Designing a nanobody against a SpoVG family protein

An aspartate on the exposed face of a helix marks this site, its negative charge set among leucines, an isoleucine and a serine. The target is a septation protein of the SpoVG family from an Omnitrophica bacterium, and the binder is a nanobody of 120 residues. All structures and outcomes here are a structural model's predictions and have not been verified by experiment.

Target sequence: MMKENNGLEVLKIHRLNGESNLKAFADVAFAGMFLVKGLKVVEGKNGLFVGMPGRVDKEGKWHNIAYPLTKEFKALLTDIVLSAYESE

Starting nanobody: QVQLQESGGGLVQAGGSLRLSCAASGSTSNINGMGWYRQAPGKQRELVAHSLRTGITYYADSVKGRFTISRDNAKNTVYLQMNSLKPEDTAVYYCNARPIYSDGGTKTYWGQGTQVTVSS

Computed backbone of the complex, before any changes:
Amino acid sequence: MMKENNGLEVLKIHRLNGESNLKAFADVAFAGMFLVKGLKVVEGKNGLFVGMPGRVDKEGKWHNIAYPLTKEFKALLTDIVLSAYESE
Amino acid sequence: QVQLQESGGGLVQAGGSLRLSCAASGSTSNINGMGWYRQAPGKQRELVAHSLRTGITYYADSVKGRFTISRDNAKNTVYLQMNSLKPEDTAVYYCNARPIYSDGGTKTYWGQGTQVTVSS
């Protein structure tokens, strides 16, 4: 049985040319109606992962400002972003 | 630690159909995403279709309505049914698989590719 994409579309992958673990930023549209910019493609110990956009508070602590509420949606978002990153 | 074997490529006339298969072996218990990319001579590799273990799928716009991805999770095998083939679908098709690890990371494993050639 075939299912549609859940309204997710990667609008832009901005690849970084450095040697750091941060490899790219991604901008993702949700349902064609909401845009989240600055998701991160990061090389970690067990391969690539997708980091959420966020900010640092005055105590130096990181806080995500947009993120999936379920494990299933996190897996879908990660896979779509990495699929776009690996299209070259 | 994941090995992928594609099959089903070949030569077909425009308007025809092919079905690709890709079986994963090795450390397969945590594979979540599996799918297909293609690369034509002189072009960048592009996504064709991807499927999550839950059955969620997504497609490149250029193949929507013509190609169907499916998978058999018990066999760790993904399929691509390609209908209404056009000469511009000619490419090497690569299978991939993405296991997900406990820290949320994933490594992408690739097959060797299978040639699809669509003649006019």

Numbering is sequential along each chain, with no antibody scheme applied. The target's helix presents Ala75, Leu76, Asp79, Ile80, Leu82, Ser83 and Glu86. At the start, the nanobody's CDR2 and framework lie against it, while CDR3 also reaches the target's Asn46 loop and the strand residue Leu48. Each variant is built on, and compared with, the best design so far, called the incumbent.

1. The substitution T108S removes a methyl group in CDR3, where Thr108 hydrogen-bonds to the target's Glu86 and rests against it. With T108S introduced, the predicted affinity for the target rises, and the variant becomes the incumbent. Ser108 keeps the hydrogen bond without the packing, so a hydroxyl appears sufficient here. The contacts do not explain the gain, especially as hydrogen bonds from Arg98 and Thr106 to the target's Ser83 and Asn46, respectively, disappear.

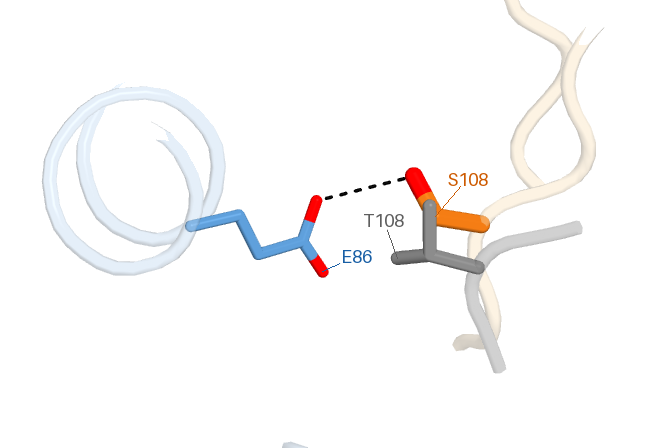
T108S beside the target's Glu86, with the old side chain in gray, the new one in orange and target residues in blue. These views use one predicted model apiece and draw its polar contacts as dashes; only those that persist from model to model count as bonds in the text.

2. In CDR1, Gly33 only grazes the target's Asp79. The binder is altered by G33K, and its modelled grip is greatly loosened. No reliable binding arrangement emerges, and glycine stays. A positive charge near an aspartate looks attractive on paper, but this position probably lacks room for a long side chain.

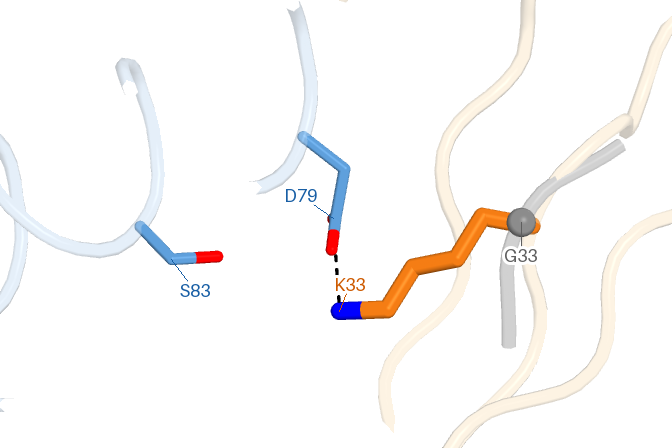
G33K with the target's Asp79 and Ser83.

3. Next comes N32S+R98K. Asn32 of CDR1 brushes the target's Ala75, while Arg98 of CDR3 lies against Asp79 and Leu82 and forms a salt bridge with Glu86. According to the structural model, the pair sharply decreases binding, and it is discarded. The nanobody has no dependable placement. Lysine keeps the charge but lacks arginine's broad, branched hydrogen-bonding head, a plausible cause, although this variant cannot separate the two substitutions.

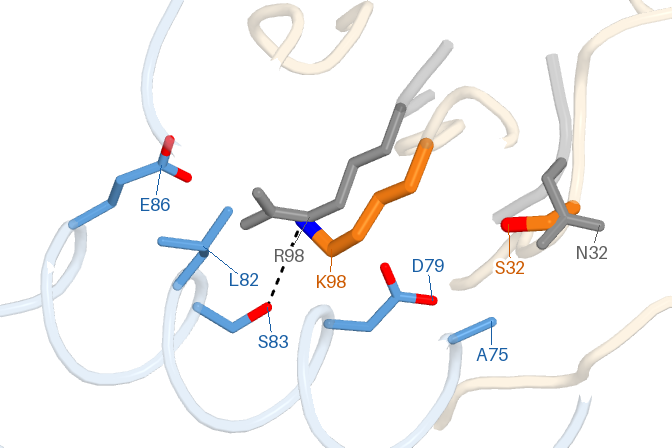
N32S+R98K with the target's Ala75, Asp79, Leu82, Ser83 and Glu86.

4. Y58H changes CDR2. In the incumbent, Tyr58 sits against the target's Leu8 and Ile80 and hydrogen-bonds to the Leu8 backbone. When Y58H is introduced, the predicted complex is weaker, so tyrosine is retained. His58 touches both hydrophobic residues but loses the hydrogen bond. The smaller ring probably cannot reach as far as tyrosine's hydroxyl does.

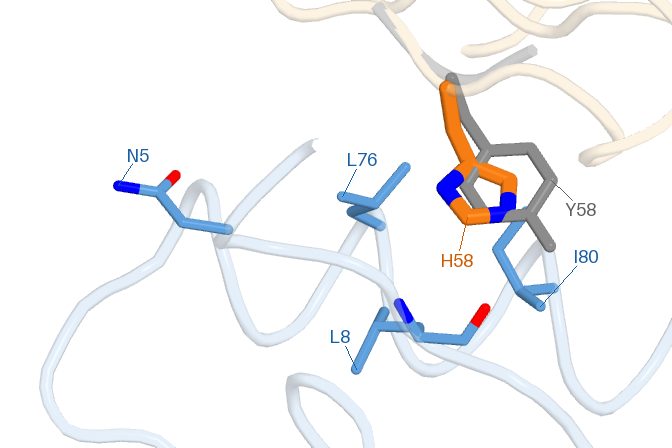
Y58H with the target's Asn5, Leu8, Leu76 and Ile80.

5. G105T adds a side chain in CDR3, where Gly105 skims the target from Asn46 to Phe49. With G105T introduced, predicted affinity holds about steady, and the incumbent stands. Thr105 settles against Asn46, Gly47 and Phe49, and the framework gains some contacts, but others go, including the bond from Tyr58 to the target's Leu8. The gains and losses may simply cancel.

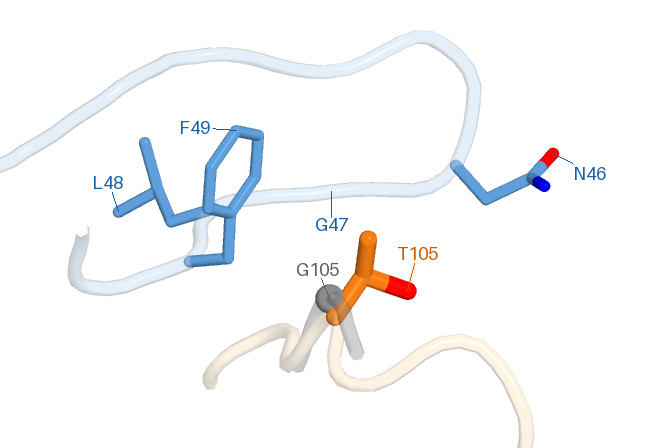
G105T with the target's Asn46, Gly47, Leu48 and Phe49.

6. Tyr58 again holds the target's Leu8 and Ile80, with its hydrogen bond to the Leu8 backbone. The binder is altered by Y58K, and its computed grip becomes far looser. The model cannot place this variant with confidence, and it is dropped. A flexible, charged chain is likely a poor replacement for an aromatic ring on hydrophobic side chains.

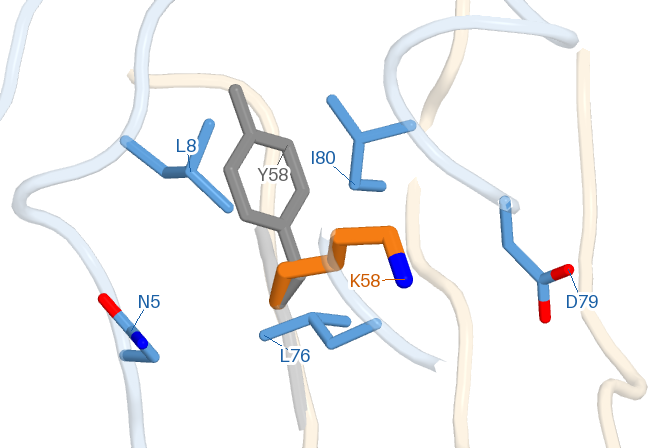
Y58K overlaid on the incumbent's pose, with the target's Asn5, Leu8, Leu76, Asp79 and Ile80.

7. In R53L+Y101F, Arg53 of CDR2 has no lasting contact with the target, and Tyr101 of CDR3 leans on the target's Asn46. According to the structural model, the pair leaves binding essentially unaffected, and neither is kept. Leu53 also stays clear of the target, Phe101 still meets Asn46, and other contacts shift in both directions. The hydroxyl of Tyr101 seems dispensable.

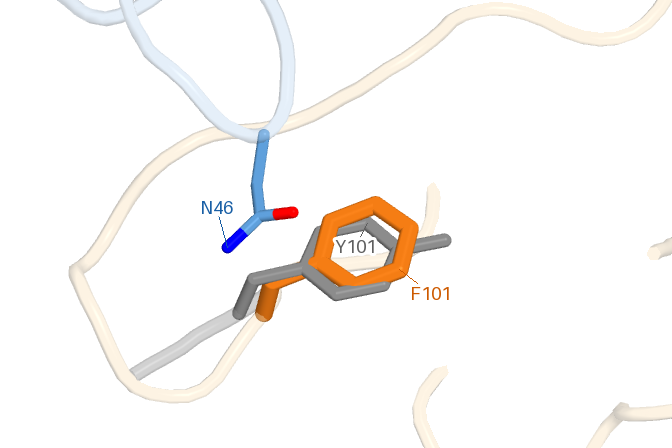
Y101F with the target's Asn46.

8. T106H concerns a CDR3 residue that holds the target's Leu48 through a hydrogen bond between backbones. When T106H is introduced, the predicted complex is tighter, giving a new incumbent. His106 preserves that bond, adds another to the Leu48 backbone, and packs against Thr78 and Leu82. Its polar ring probably helps by linking the target's strand and helix. Contacts elsewhere rearrange too, with the binder's Tyr58 leaving the Leu8 backbone.

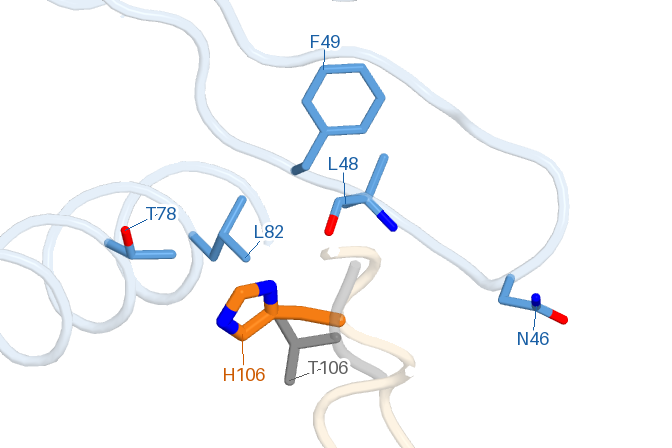
T106H with the target's Asn46, Leu48, Phe49, Thr78 and Leu82.

9. Y59W enlarges a CDR2 residue that makes no consistent contact with the target. With Y59W introduced, predicted affinity falls steeply, and the incumbent remains. No trustworthy complex is obtained. Since the tyrosine had no steady interaction to lose, the contacts offer no explanation.

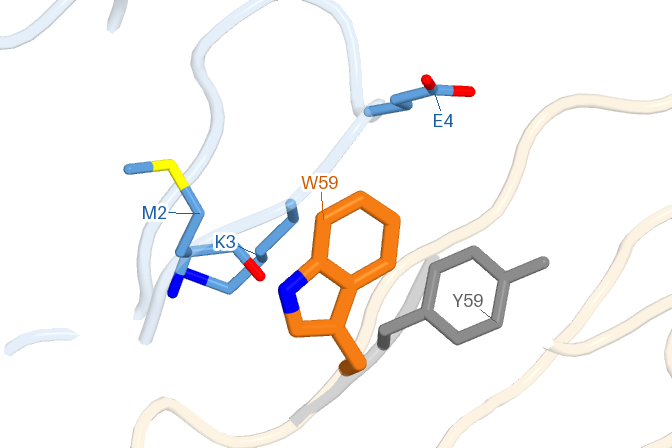
Y59W with the target's Met2, Lys3 and Glu4.

10. Leu52 of CDR2 covers the target's Ala75, Leu76 and Asp79. Tyr58 now lies against Asn5, Leu76, Asp79, Ile80 and Ser83, hydrogen-bonding to Asp79, Ser83 and the helix backbone. The binder is altered by L52P+Y58F, and its modelled grip is severely loosened. The variant has no settled position and is set aside. Proline may distort CDR2, and phenylalanine lacks the hydrogen-bonding hydroxyl, so either or both could be responsible.

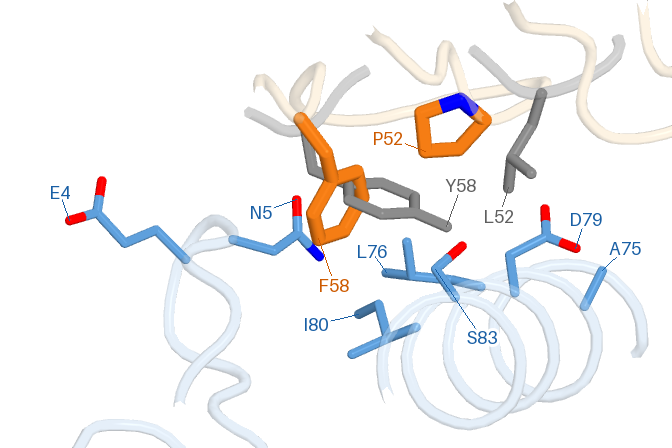
L52P+Y58F with the target's Glu4, Asn5, Ala75, Leu76, Asp79, Ile80 and Ser83.

11. G104Y+S108N changes CDR3, where Gly104 lightly touches the target's Leu48 and Phe49 and Ser108 hydrogen-bonds to Glu86. According to the structural model, the pair greatly decreases binding, so both are rejected. The way this variant sits on the target is unresolved. Tyrosine might crowd the loop or deny it a shape that glycine allows, and asparagine might misplace the bond to Glu86. Their effects cannot be told apart.

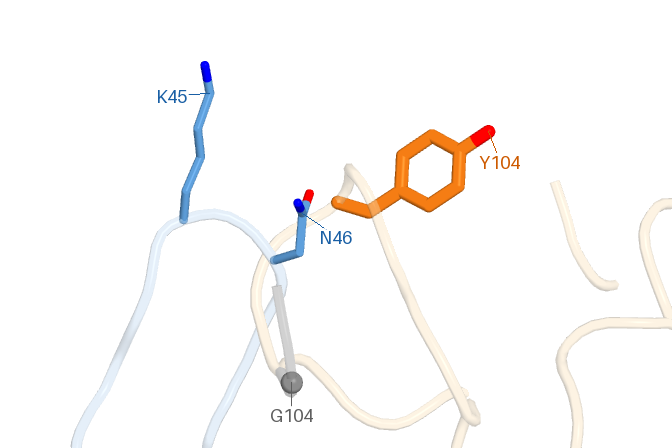
G104Y overlaid on the incumbent's pose, with the target's Lys45 and Asn46.

12. G33H returns to the CDR1 glycine at the edge of the target's Asp79. When G33H is introduced, the predicted complex is weaker, and the incumbent is unchanged. His33 rests on Asp79 and hydrogen-bonds to it and to Ser83. However, the binder's Tyr37 and Leu47 lose their packing on Ser83, and Leu52 loses Ala75. As with lysine, bulk here probably displaces neighbors, at a cost the new bonds do not repay.

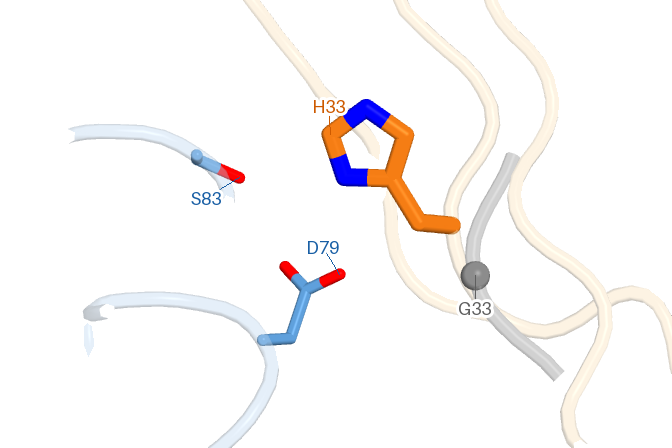
G33H with the target's Asp79 and Ser83.

13. Leu52 still lies across the target's Ala75, Leu76 and Asp79. With L52Y introduced, computed affinity drops a long way, and leucine stays. The model finds no convincing fit. The space against the helix likely suits a medium aliphatic side chain better than a long, rigid aromatic one.

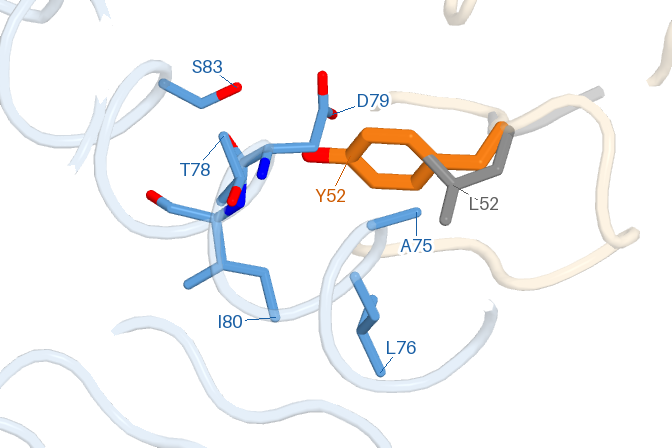
L52Y overlaid on the incumbent's pose, with the target's Ala75, Leu76, Thr78, Asp79, Ile80 and Ser83.

14. Asn32 makes only glancing contact with the target's Ala75, and Tyr59 has no steady partner. The binder is altered by N32F+Y59W, and its predicted grip is tightened, making this the incumbent. Phe32 packs against Ala75 and Asp79, and Trp59 just reaches Glu4, while the binder's Tyr37, Leu52 and Tyr58 each lose some packing. Because Y59W alone fared so poorly in variant 9, Phe32 covering the helix is the likelier source of the gain. It is never tested alone, however, and the two may depend on each other.

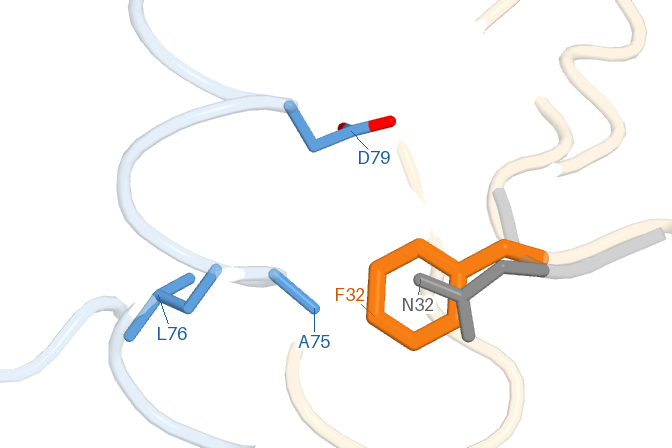
N32F with the target's Ala75, Leu76 and Asp79.

15. In G33A+P99V, Gly33 is in marginal contact with the target's Asp79, and Pro99 of CDR3 has no regular target contact. According to the structural model, the pair increases binding, and both are carried forward. Ala33 still only grazes Asp79, and Val99 stays off the target. Elsewhere, the binder's Tyr37 packs on and hydrogen-bonds to Ser83, and Leu52 regains Ala75. The benefit may come indirectly through loop shape, with a methyl fitting where larger groups did not, but neither substitution can be credited separately.

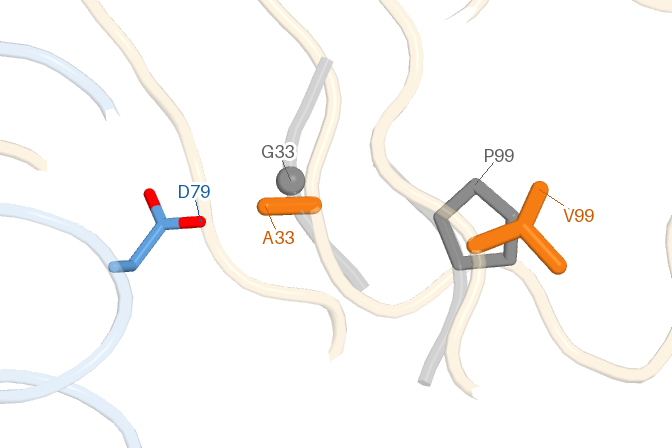
G33A+P99V with the target's Asp79.

16. R98K is made on its own. Arg98 now forms salt bridges with the target's Asp79 and Glu86, hydrogen-bonds to Ser83 and the Asp79 backbone, and lies against Leu82. When R98K is introduced, the predicted complex is much weaker, and arginine is kept. Lys98 retains the Asp79 salt bridge, the Ser83 bond and the Leu82 packing, but loses Glu86 and the backbone bond. A single amino group apparently cannot span both acids, which also fits variant 3.

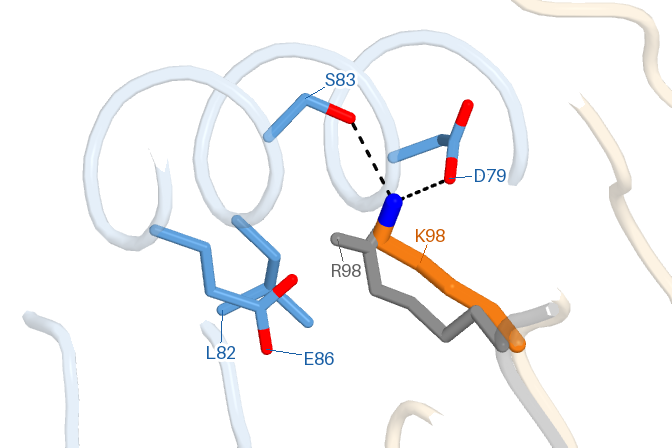
R98K with the target's Asp79, Leu82, Ser83 and Glu86.

The best design overall is variant 15, carrying N32F+G33A+Y59W+P99V+T106H+S108 in place of Thr108. It is predicted to bind far better than the starting nanobody, and its interface is modelled with confidence.

Final nanobody: QVQLQESGGGLVQAGGSLRLSCAASGSTSNIFAMGWYRQAPGKQRELVAHSLRTGITYWADSVKGRFTISRDNAKNTVYLQMNSLKPEDTAVYYCNARVIYSDGGHKSYWGQGTQVTVSS

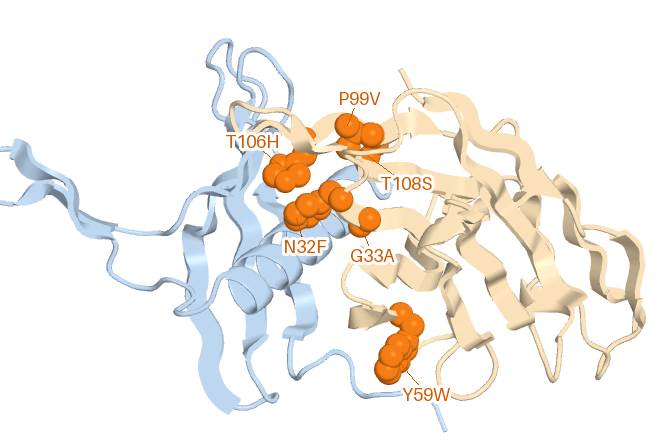
The whole final complex, with the target in pale blue, the binder in pale orange and side chains that differ from the start as orange spheres.

The predictions favor a binder organized around the target's Asp79, Ser83 and Glu86. They call for arginine at binder position 98 to bridge the two acids, and for tyrosine at 58 to cover Leu76 and Ile80 while hydrogen-bonding to Asp79 and Ser83. Serine at 108 suffices for a bond to Glu86. The binder's Tyr37, Arg45, Leu47, His50 and Trp110 complete the hold on this face, though none was varied.

Around that polar center, the model prefers closely fitted packing: leucine at 52 on the target's Ala75 and Leu76, phenylalanine at 32 on the helix beside Asp79, and histidine at 106 between Leu48 and Leu82. Position 33 is best kept small. Trp59, which ends up against the target's Glu4 and Asn5, is supported only in company with Phe32, and Val99 only with Ala33.

The predictions argue against lysine at 98, histidine or lysine at 33 or 58, and tyrosine at 52. L52P+Y58F and G104Y+S108N are also disfavored, as pairs. On this helix, an added charge or hydrogen bond seems worthwhile only if the surrounding packing survives it.